# Tuning a minibinder against a Marinilabilia redox-active protein

The surface this binder covers, on a redox-active protein from Marinilabilia, is built from several helices and their adjoining loops. Leucines and phenylalanines give it a nonpolar character, while acidic residues, a histidine and the end of the chain offer polar groups.

Target sequence: MVPNVPVKKEFENASGYYHHPDYRYNCAQAMVCHFGGSEADISEMKPMGSGRAPKGYCGALHGALVLLDKHPLSQNACIKAFSEETGSPFCRQIRKQGTISCRRCIEIADKTLSSFLQQNL

Starting minibinder, 66 residues: NEKKRYAKMSRKELRKVSRELAKIAEKSRIGRILARKVAEKLQNPSVSTARLARMLYKFLRFLKNQ

The predicted pose of the binder on its target:
């Protein structure tokens, strides 16, 4: 385990930003912000909530994939791991199942991406 | 192998490697984020040279595994 990283986290996971009273971020914005994306990256995620992400992906998953741009093997692994836990990468199907909240999807996406990044730092 | 080569490097040499990896990493968002985190650790004298070497080798592997 990496001893305490000096970079301070505002929250334990990305879900802290989701519908935060000050930030008011959607699930994709929360993911991108939490992992250190730029203001421009966060702004680009504004329209990606509520099932509007490309391919119909969960917004949280989409945020993770945007961060992994130009890393297609990592993107595919992230999709697979997320889908195994949530049942589907697609927002509509996750919502139809009704067993996993949007906030929980963000936690799962965070865990999935963090696991891949931990292997690299 | 690269892992052993990095483990033998001085902190000065690891800084040079970090700058080279950062150039490769700037092509992706996660690459830029990781490069920033690596740079912060390089500036922290409490982080050992051995730990920096392992971190940079892992960073290299991440950038190559695409």
């Amino acid at each position: 385990m990496v001893p305490n990283v000096p970079v301070k986290k505002e929250f334990e996971n990305a879900s802290g930003y989701y519908h935060h009273p000050d930030y008011r971020y959607n699930c994709a914005q929360a993911m991108v912000c939490h992992f250190g994306g730029s203001e421009a990256d966060i702004s680009e995620m504004k329209p990606m909530g509520s099932g509007r992400a490309p391919k119909g992906y969960c917004g949280a998953l989409h945020g993770a994939l945007v961060l992994l741009d130009k890393h297609p093997l990592s993107q595919n692994a992230c999709i697979k791991a997320f889908s195994e836990e949530t049942g589907s990468p697609f927002c509509r199907q996750i919502r139809k199942q009704g067993t996993i909240s949007c906030r929980r999807c963000i936690e799962i996406a965070d865990k999935t991406l963090s696991s891949f990044l931990q292997q690299n730092l | 192998n690269e892992k052993k080569r990095y483990a033998k490097m001085s902190r000065k040499e690891l800084r040079k490697v970090s700058r080279e990896l950062a150039k490769i990493a700037e092509k992706s968002r996660i690459g830029r984020i990781l490069a920033r985190k690596v740079a912060e650790k390089l500036q922290n004298p409490s982080v050992s040279t051995a730990r920096l070497a392992r971190m940079l080798y892992k960073f290299l592997r991440f950038l190559k595994n695409q």

All structures and changes in binding described here come from computation, and none has been measured. Each variant is made from, and compared with, the best design so far, called the template.

## V38I

What does one more carbon do at position 38, in binder helix 3?

Result: Predicted affinity is about the same. V38 only grazes target L121 and isoleucine packs against it, but the closer contact brings no clear benefit. The template keeps valine.

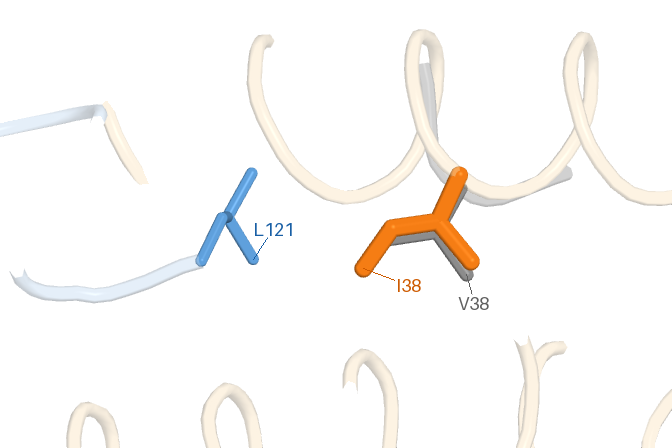
V38I beside target L121, with the old side chain gray, the new one orange and the target blue. In every panel, a dashed line is a polar contact in that particular model; the discussion ignores those that don't recur across predictions.

## K58F and F62Q

How does binder helix 4 fare with phenylalanine at 58 and glutamine at 62?

Result: The variant scores far below the template. Originally K58 rests against target N120, and F62 against target H71 and N120. The variant cannot be placed reliably on the target, so its contacts are unknown, and either substitution could be responsible.

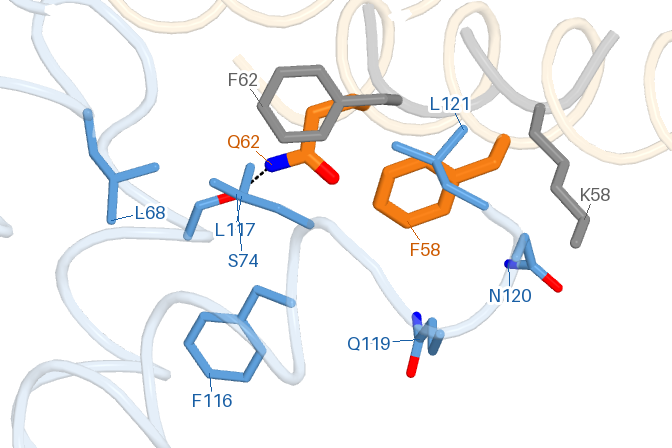
K58F and F62Q, with target residues including F116, N120 and L121.

## L34K

What happens when a lysine replaces this leucine in binder helix 3?

Result: L34K is expected to reduce affinity sharply. L34 lies against target L117 and L121, whereas the lysine variant has no dependable binding geometry. A charge probably sits poorly between those nonpolar side chains.

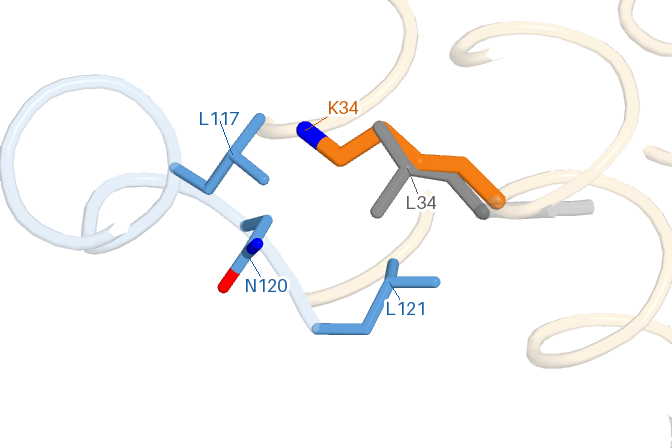
L34K near target L117, N120 and L121.

## S28E and V38R

What follows from glutamate at binder loop position 28 and arginine at 38?

Result: Predicted affinity is far lower. S28 touches target D69 and hydrogen-bonds to target H71, while V38 skims target L121. The variant's placement is uncertain. Glutamate might repel D69, or arginine might suit the leucine poorly, but the effects cannot be separated.

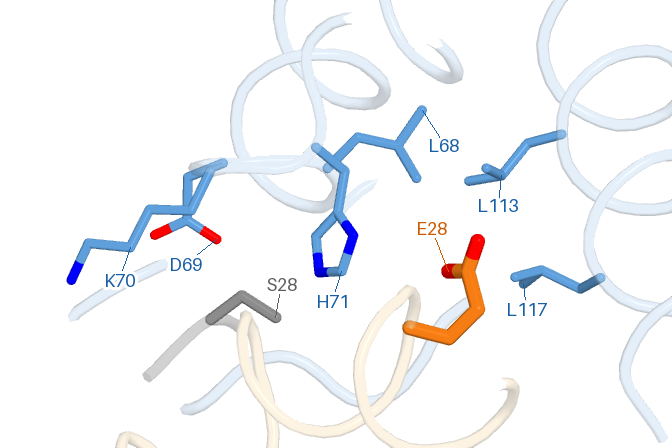
S28E, laid onto the template's pose, near target D69, K70 and H71.

## R29Y and N44E

How does the binder respond to tyrosine at 29 in helix 3 and glutamate at loop position 44?

Result: It scores below the template. R29 forms salt bridges with target D41, E44 and D69. Tyrosine hydrogen-bonds to D41 and touches target P3 and L67, but has no charge to offer this acidic patch. That is the likelier cause, since binder residue 44 makes no lasting contact in either form.

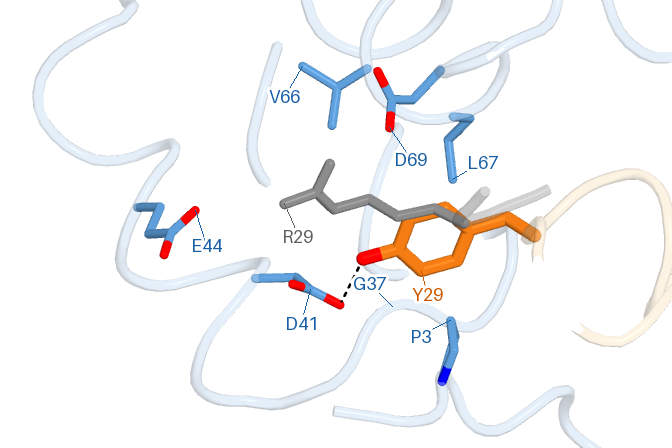
R29Y among target P3, D41, E44, L67 and D69.

## R51I and K58T

What if two positive side chains in binder helix 4 become isoleucine and threonine?

Result: The variant scores level with the template, which stays. Position 51 has no steady partner before or after, and threonine meets target N120 as lysine does. A charge at 58 appears dispensable here.

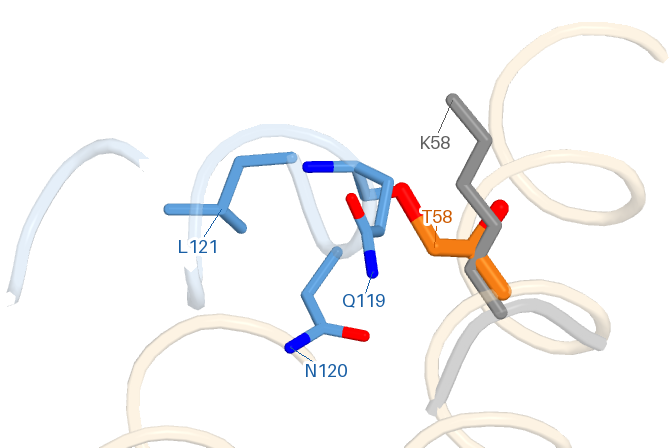
K58T beside target Q119, N120 and L121.

## S18Q and S28N

What comes of exchanging two binder serines, in helix 2 and the following loop, for amides?

Result: Predicted affinity is higher, and both substitutions enter the template. N28 keeps the hydrogen bond to target H71 and packs there instead of on target D69. Binder R32 gains a salt bridge to target D41 and binder I33 reaches target L67 and L117, although binder R29 loses its bridge to target E44. Position 18 has no steady contact, but neither substitution can be credited alone.

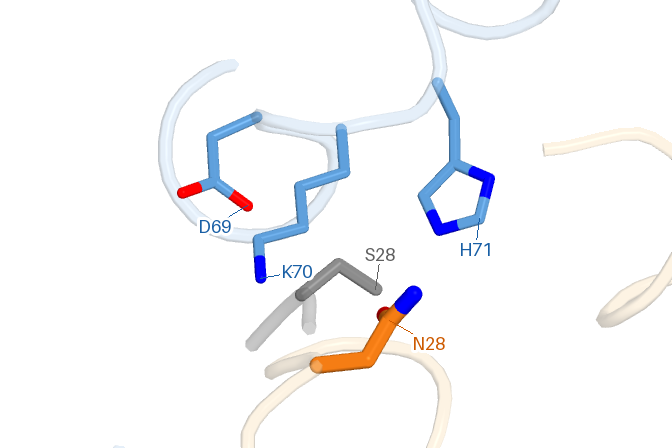
S28N beside target D69, K70 and H71.

## I30L and M55Y

How do leucine at 30 in binder helix 3 and tyrosine at 55 in helix 4 compare with the template?

Result: The pair is expected to reduce affinity greatly. I30 nestles among target L67, L68, H71 and L117, its backbone hydrogen-bonded to that of L67, and M55 touches target L121. No reliable arrangement emerges for the variant. Altered branching at 30 or ring bulk at 55 could spoil the fit.

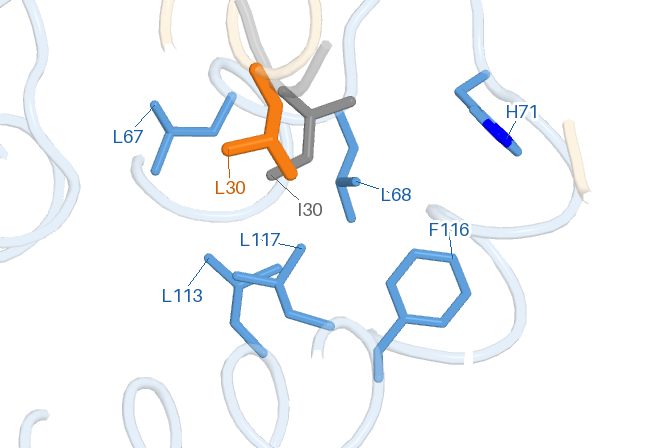
I30L among target L67, L68, H71 and L117.

## R36Y and K58N

What do tyrosine at 36 in binder helix 3 and asparagine at 58 change?

Result: Predicted affinity hardly moves, and neither is kept. R36 hydrogen-bonds to the backbone of target G36, whereas tyrosine merely brushes target P6. N58 preserves lysine's hydrogen bond to the backbone of target L121, which may help explain the tolerance.

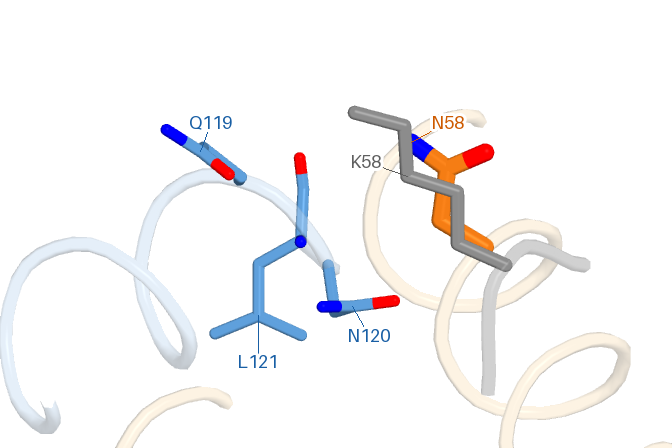
K58N beside target Q119, N120 and L121.

## Q66I

What if the binder ends in a nonpolar residue?

Result: The variant scores far below the template. Q66 leans on target H71, and with isoleucine the complex is too uncertain to read. A branched hydrocarbon may be a poor match for this polar edge.

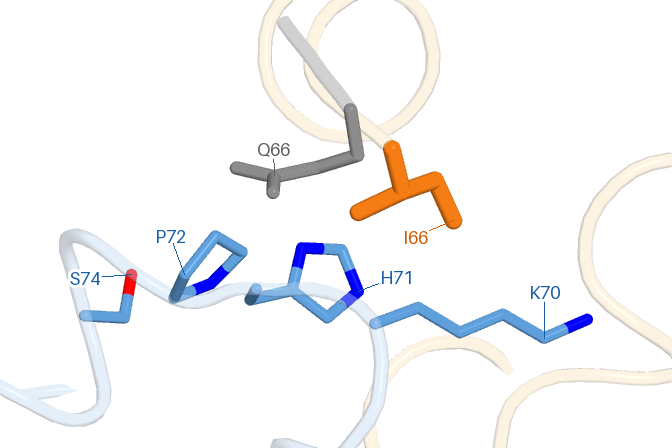
Q66I, laid onto the template's pose, near target H71, P72 and S74.

## K27E and L34M

How does a charge reversal at binder loop position 27 combine with methionine at 34?

Result: The pair is expected to enhance affinity and is carried forward. M34 retains leucine's contacts with target L117, N120 and L121 and adds F116, while binder F59 gains contact with L121. E27 only grazes target K70, losing the backbone hydrogen bond that K27 makes. Flexible methionine may fit the patch better, though its contribution is not isolated.

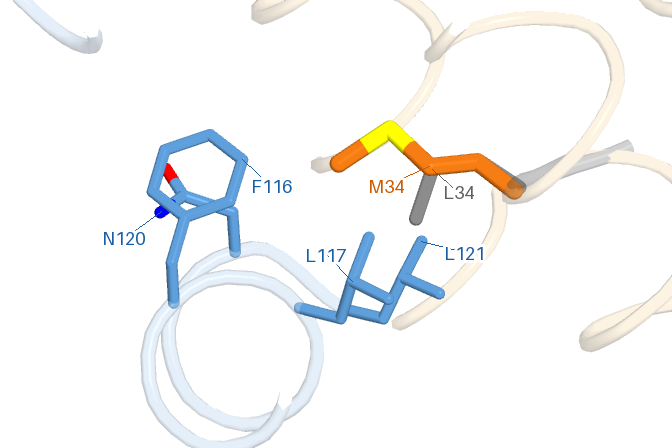
L34M among target F116, L117, N120 and L121.

## K58R

Does it matter which positive side chain occupies binder position 58?

Result: Predicted affinity is essentially unchanged, so lysine stays. Both residues lie along target N120 and L121 and hydrogen-bond to the backbone of target Q119. Arginine also bonds to the backbone of target Q118, with no evident reward.

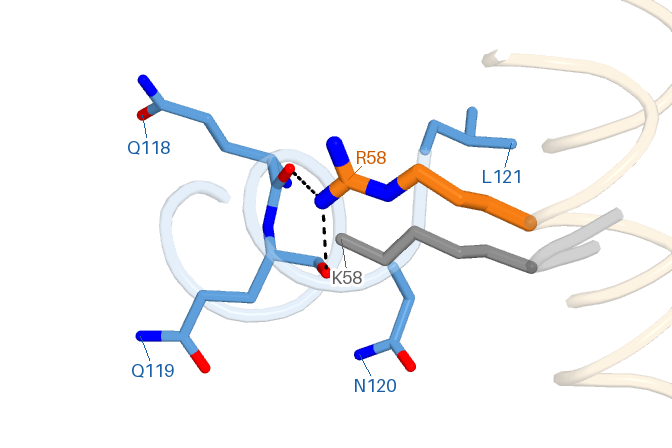
K58R beside target Q118, Q119, N120 and L121.

## I33M and F62Q

What is the effect of methionine at 33 in binder helix 3 together with glutamine at 62?

Result: Predicted affinity is much lower. In the template, I33 touches target F35 and L67, and F62 spans target H71, F116 and N120. The variant has no trustworthy placement. F62Q again accompanies a large loss, which casts suspicion on removing the ring without clearing I33M.

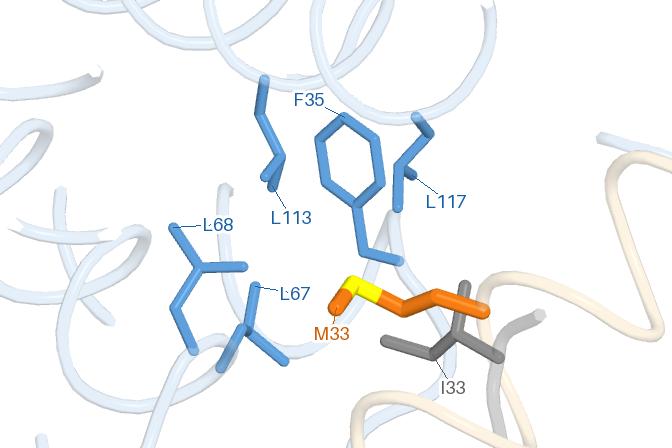
I33M near target F35, L67, L68 and L117.

## M55V

What does a short, branched side chain do at 55 in binder helix 4?

Result: M55V scores far below the template. Both residues touch target L121, though binder I30 loses its packing against target L67. The contacts do not readily explain so large a drop. Valine's shorter reach or weaker preference for helices might contribute.

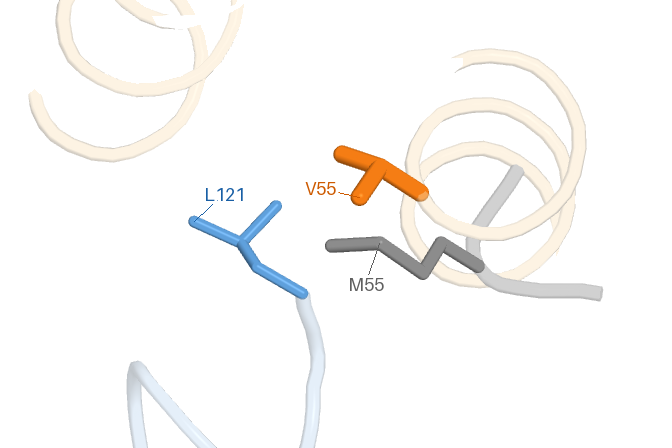
M55V beside target L121.

## N28S

What happens when binder position 28 returns to serine?

Result: The variant scores above the template and replaces it. Serine keeps the contact with target K70 and the hydrogen bond to target H71, and adds target D69. Binder R29 regains its backbone hydrogen bond to D69, and binder I30 returns to H71, though some helix 3 packing is lost. The smaller residue probably lets the loop settle closer. The earlier gain may therefore owe more to S18Q, or depend on its surroundings.

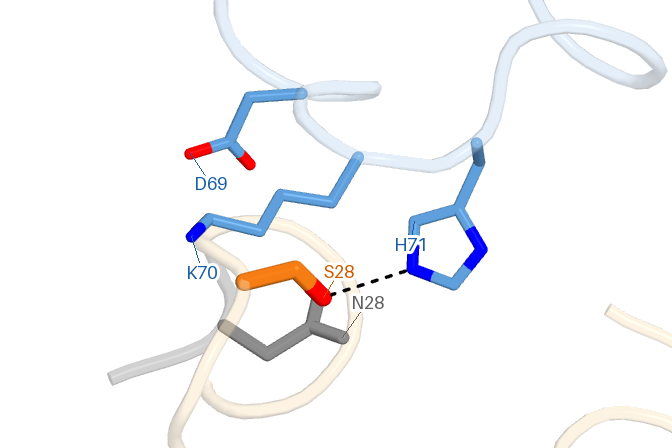
N28S beside target D69, K70 and H71.

## S28L and E40V

How does the binder fare with nonpolar residues at 28 and at 40 in helix 3?

Result: These substitutions are expected to reduce affinity steeply. L28 touches only target K70, giving up serine's contact with target D69 and hydrogen bond to target H71. Binder R29 also loses its backbone bond to D69. Position 40 has no steady contact either way, so the loop is the likelier source.

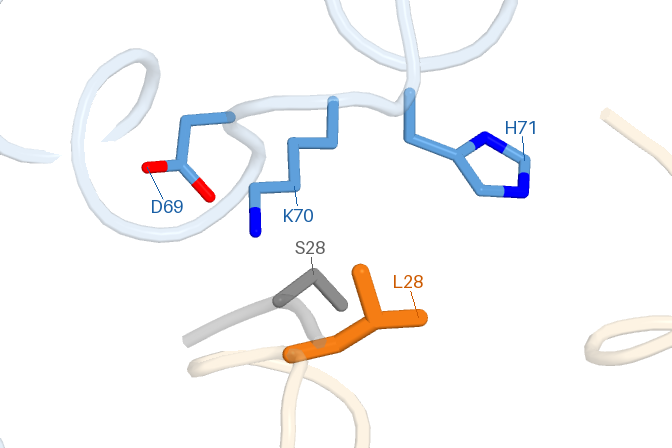
S28L beside target D69, K70 and H71.

## M55L and F62Q

What do leucine at 55 and glutamine at 62 do to binder helix 4?

Result: Predicted affinity is far lower. Unlike methionine, L55 makes no lasting contact with target L121. Q62 retains target N120 but loses the ring's contacts with H71 and F116. Both substitutions remove packing, so both may contribute.

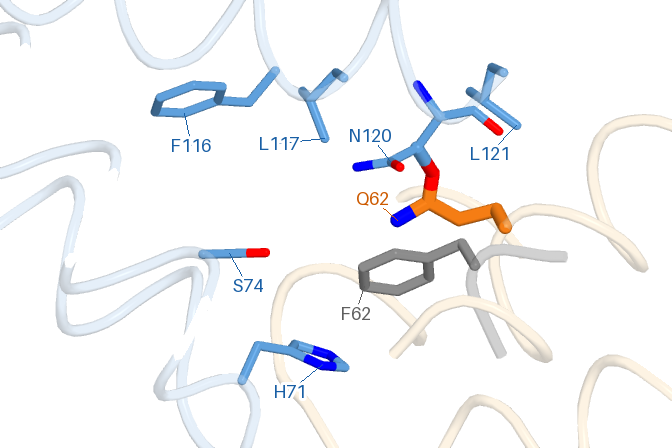
F62Q near target H71, F116 and N120.

## L52T and Q66N

What about threonine at 52 in binder helix 4, with a shorter amide at 66?

Result: This variant scores far below the template. Q66 rests on target H71 and hydrogen-bonds to it, while asparagine only skims target H71 through S74, perhaps for lack of reach. Position 52 has no steady target contact in either form, although threonine could disturb the binder's own fold.

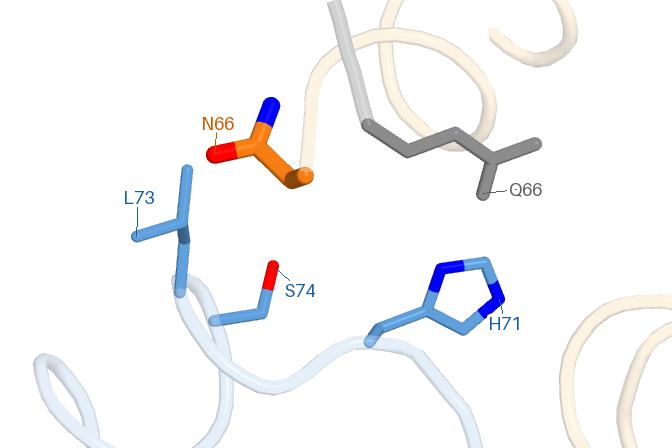
Q66N near target H71, L73 and S74.

## M34F and E40R

How does binder helix 3 respond to phenylalanine at 34 and arginine at 40?

Result: Predicted affinity is much lower. F34 keeps methionine's contacts with target L117 and L121 but loses N120. Binder I30 also parts from target H71 and F116, and binder K37 from L121. With position 40 still lacking a steady partner, the rigid ring may be nudging the helix out of place.

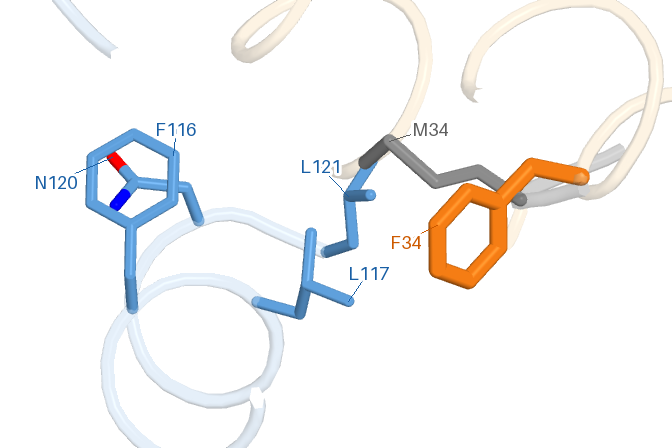
M34F among target F116, L117, N120 and L121.

## The final design and what the target favors

The best design is the template left by N28S. It carries S18Q, K27E and L34M, and its predicted affinity is far higher than the starting design's, with a confidently modelled interface.

Final sequence: NEKKRYAKMSRKELRKVQRELAKIAEESRIGRIMARKVAEKLQNPSVSTARLARMLYKFLRFLKNQ

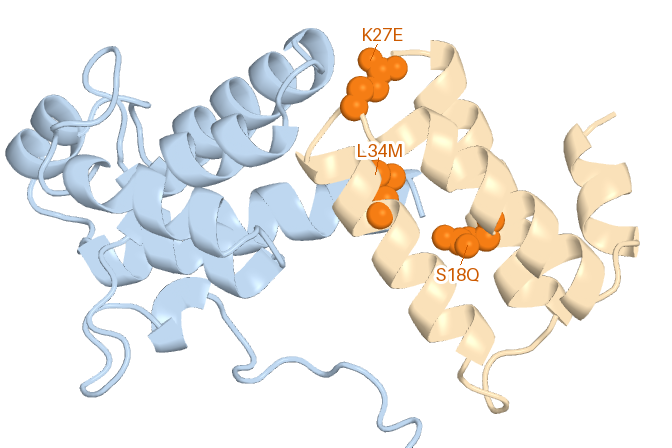
The final complex, with the target pale blue, the binder pale orange and side chains that differ from the start as orange spheres.

The predictions favor a closely fitted nonpolar center. Binder I30 sits against target L68, H71, F116 and L117, methionines at 34 and 55 meet target L121, and the ring of binder F62 spans target H71, F116 and N120. The case for I30 and F62 rests on paired substitutions. Around this center, the favored binder has a small hydrogen-bonding serine at 28, arginine at 29 facing target D41 and D69, and glutamine at 66 reaching target H71.

Binder position 58 accepts several polar side chains, and 38 accepts isoleucine. The predictions argue against lysine at 34, valine at 55 and isoleucine at 66. Less directly, they disfavor rings at 34 or 55, glutamate or leucine at 28, and losing either the charge at 29 or the ring at 62.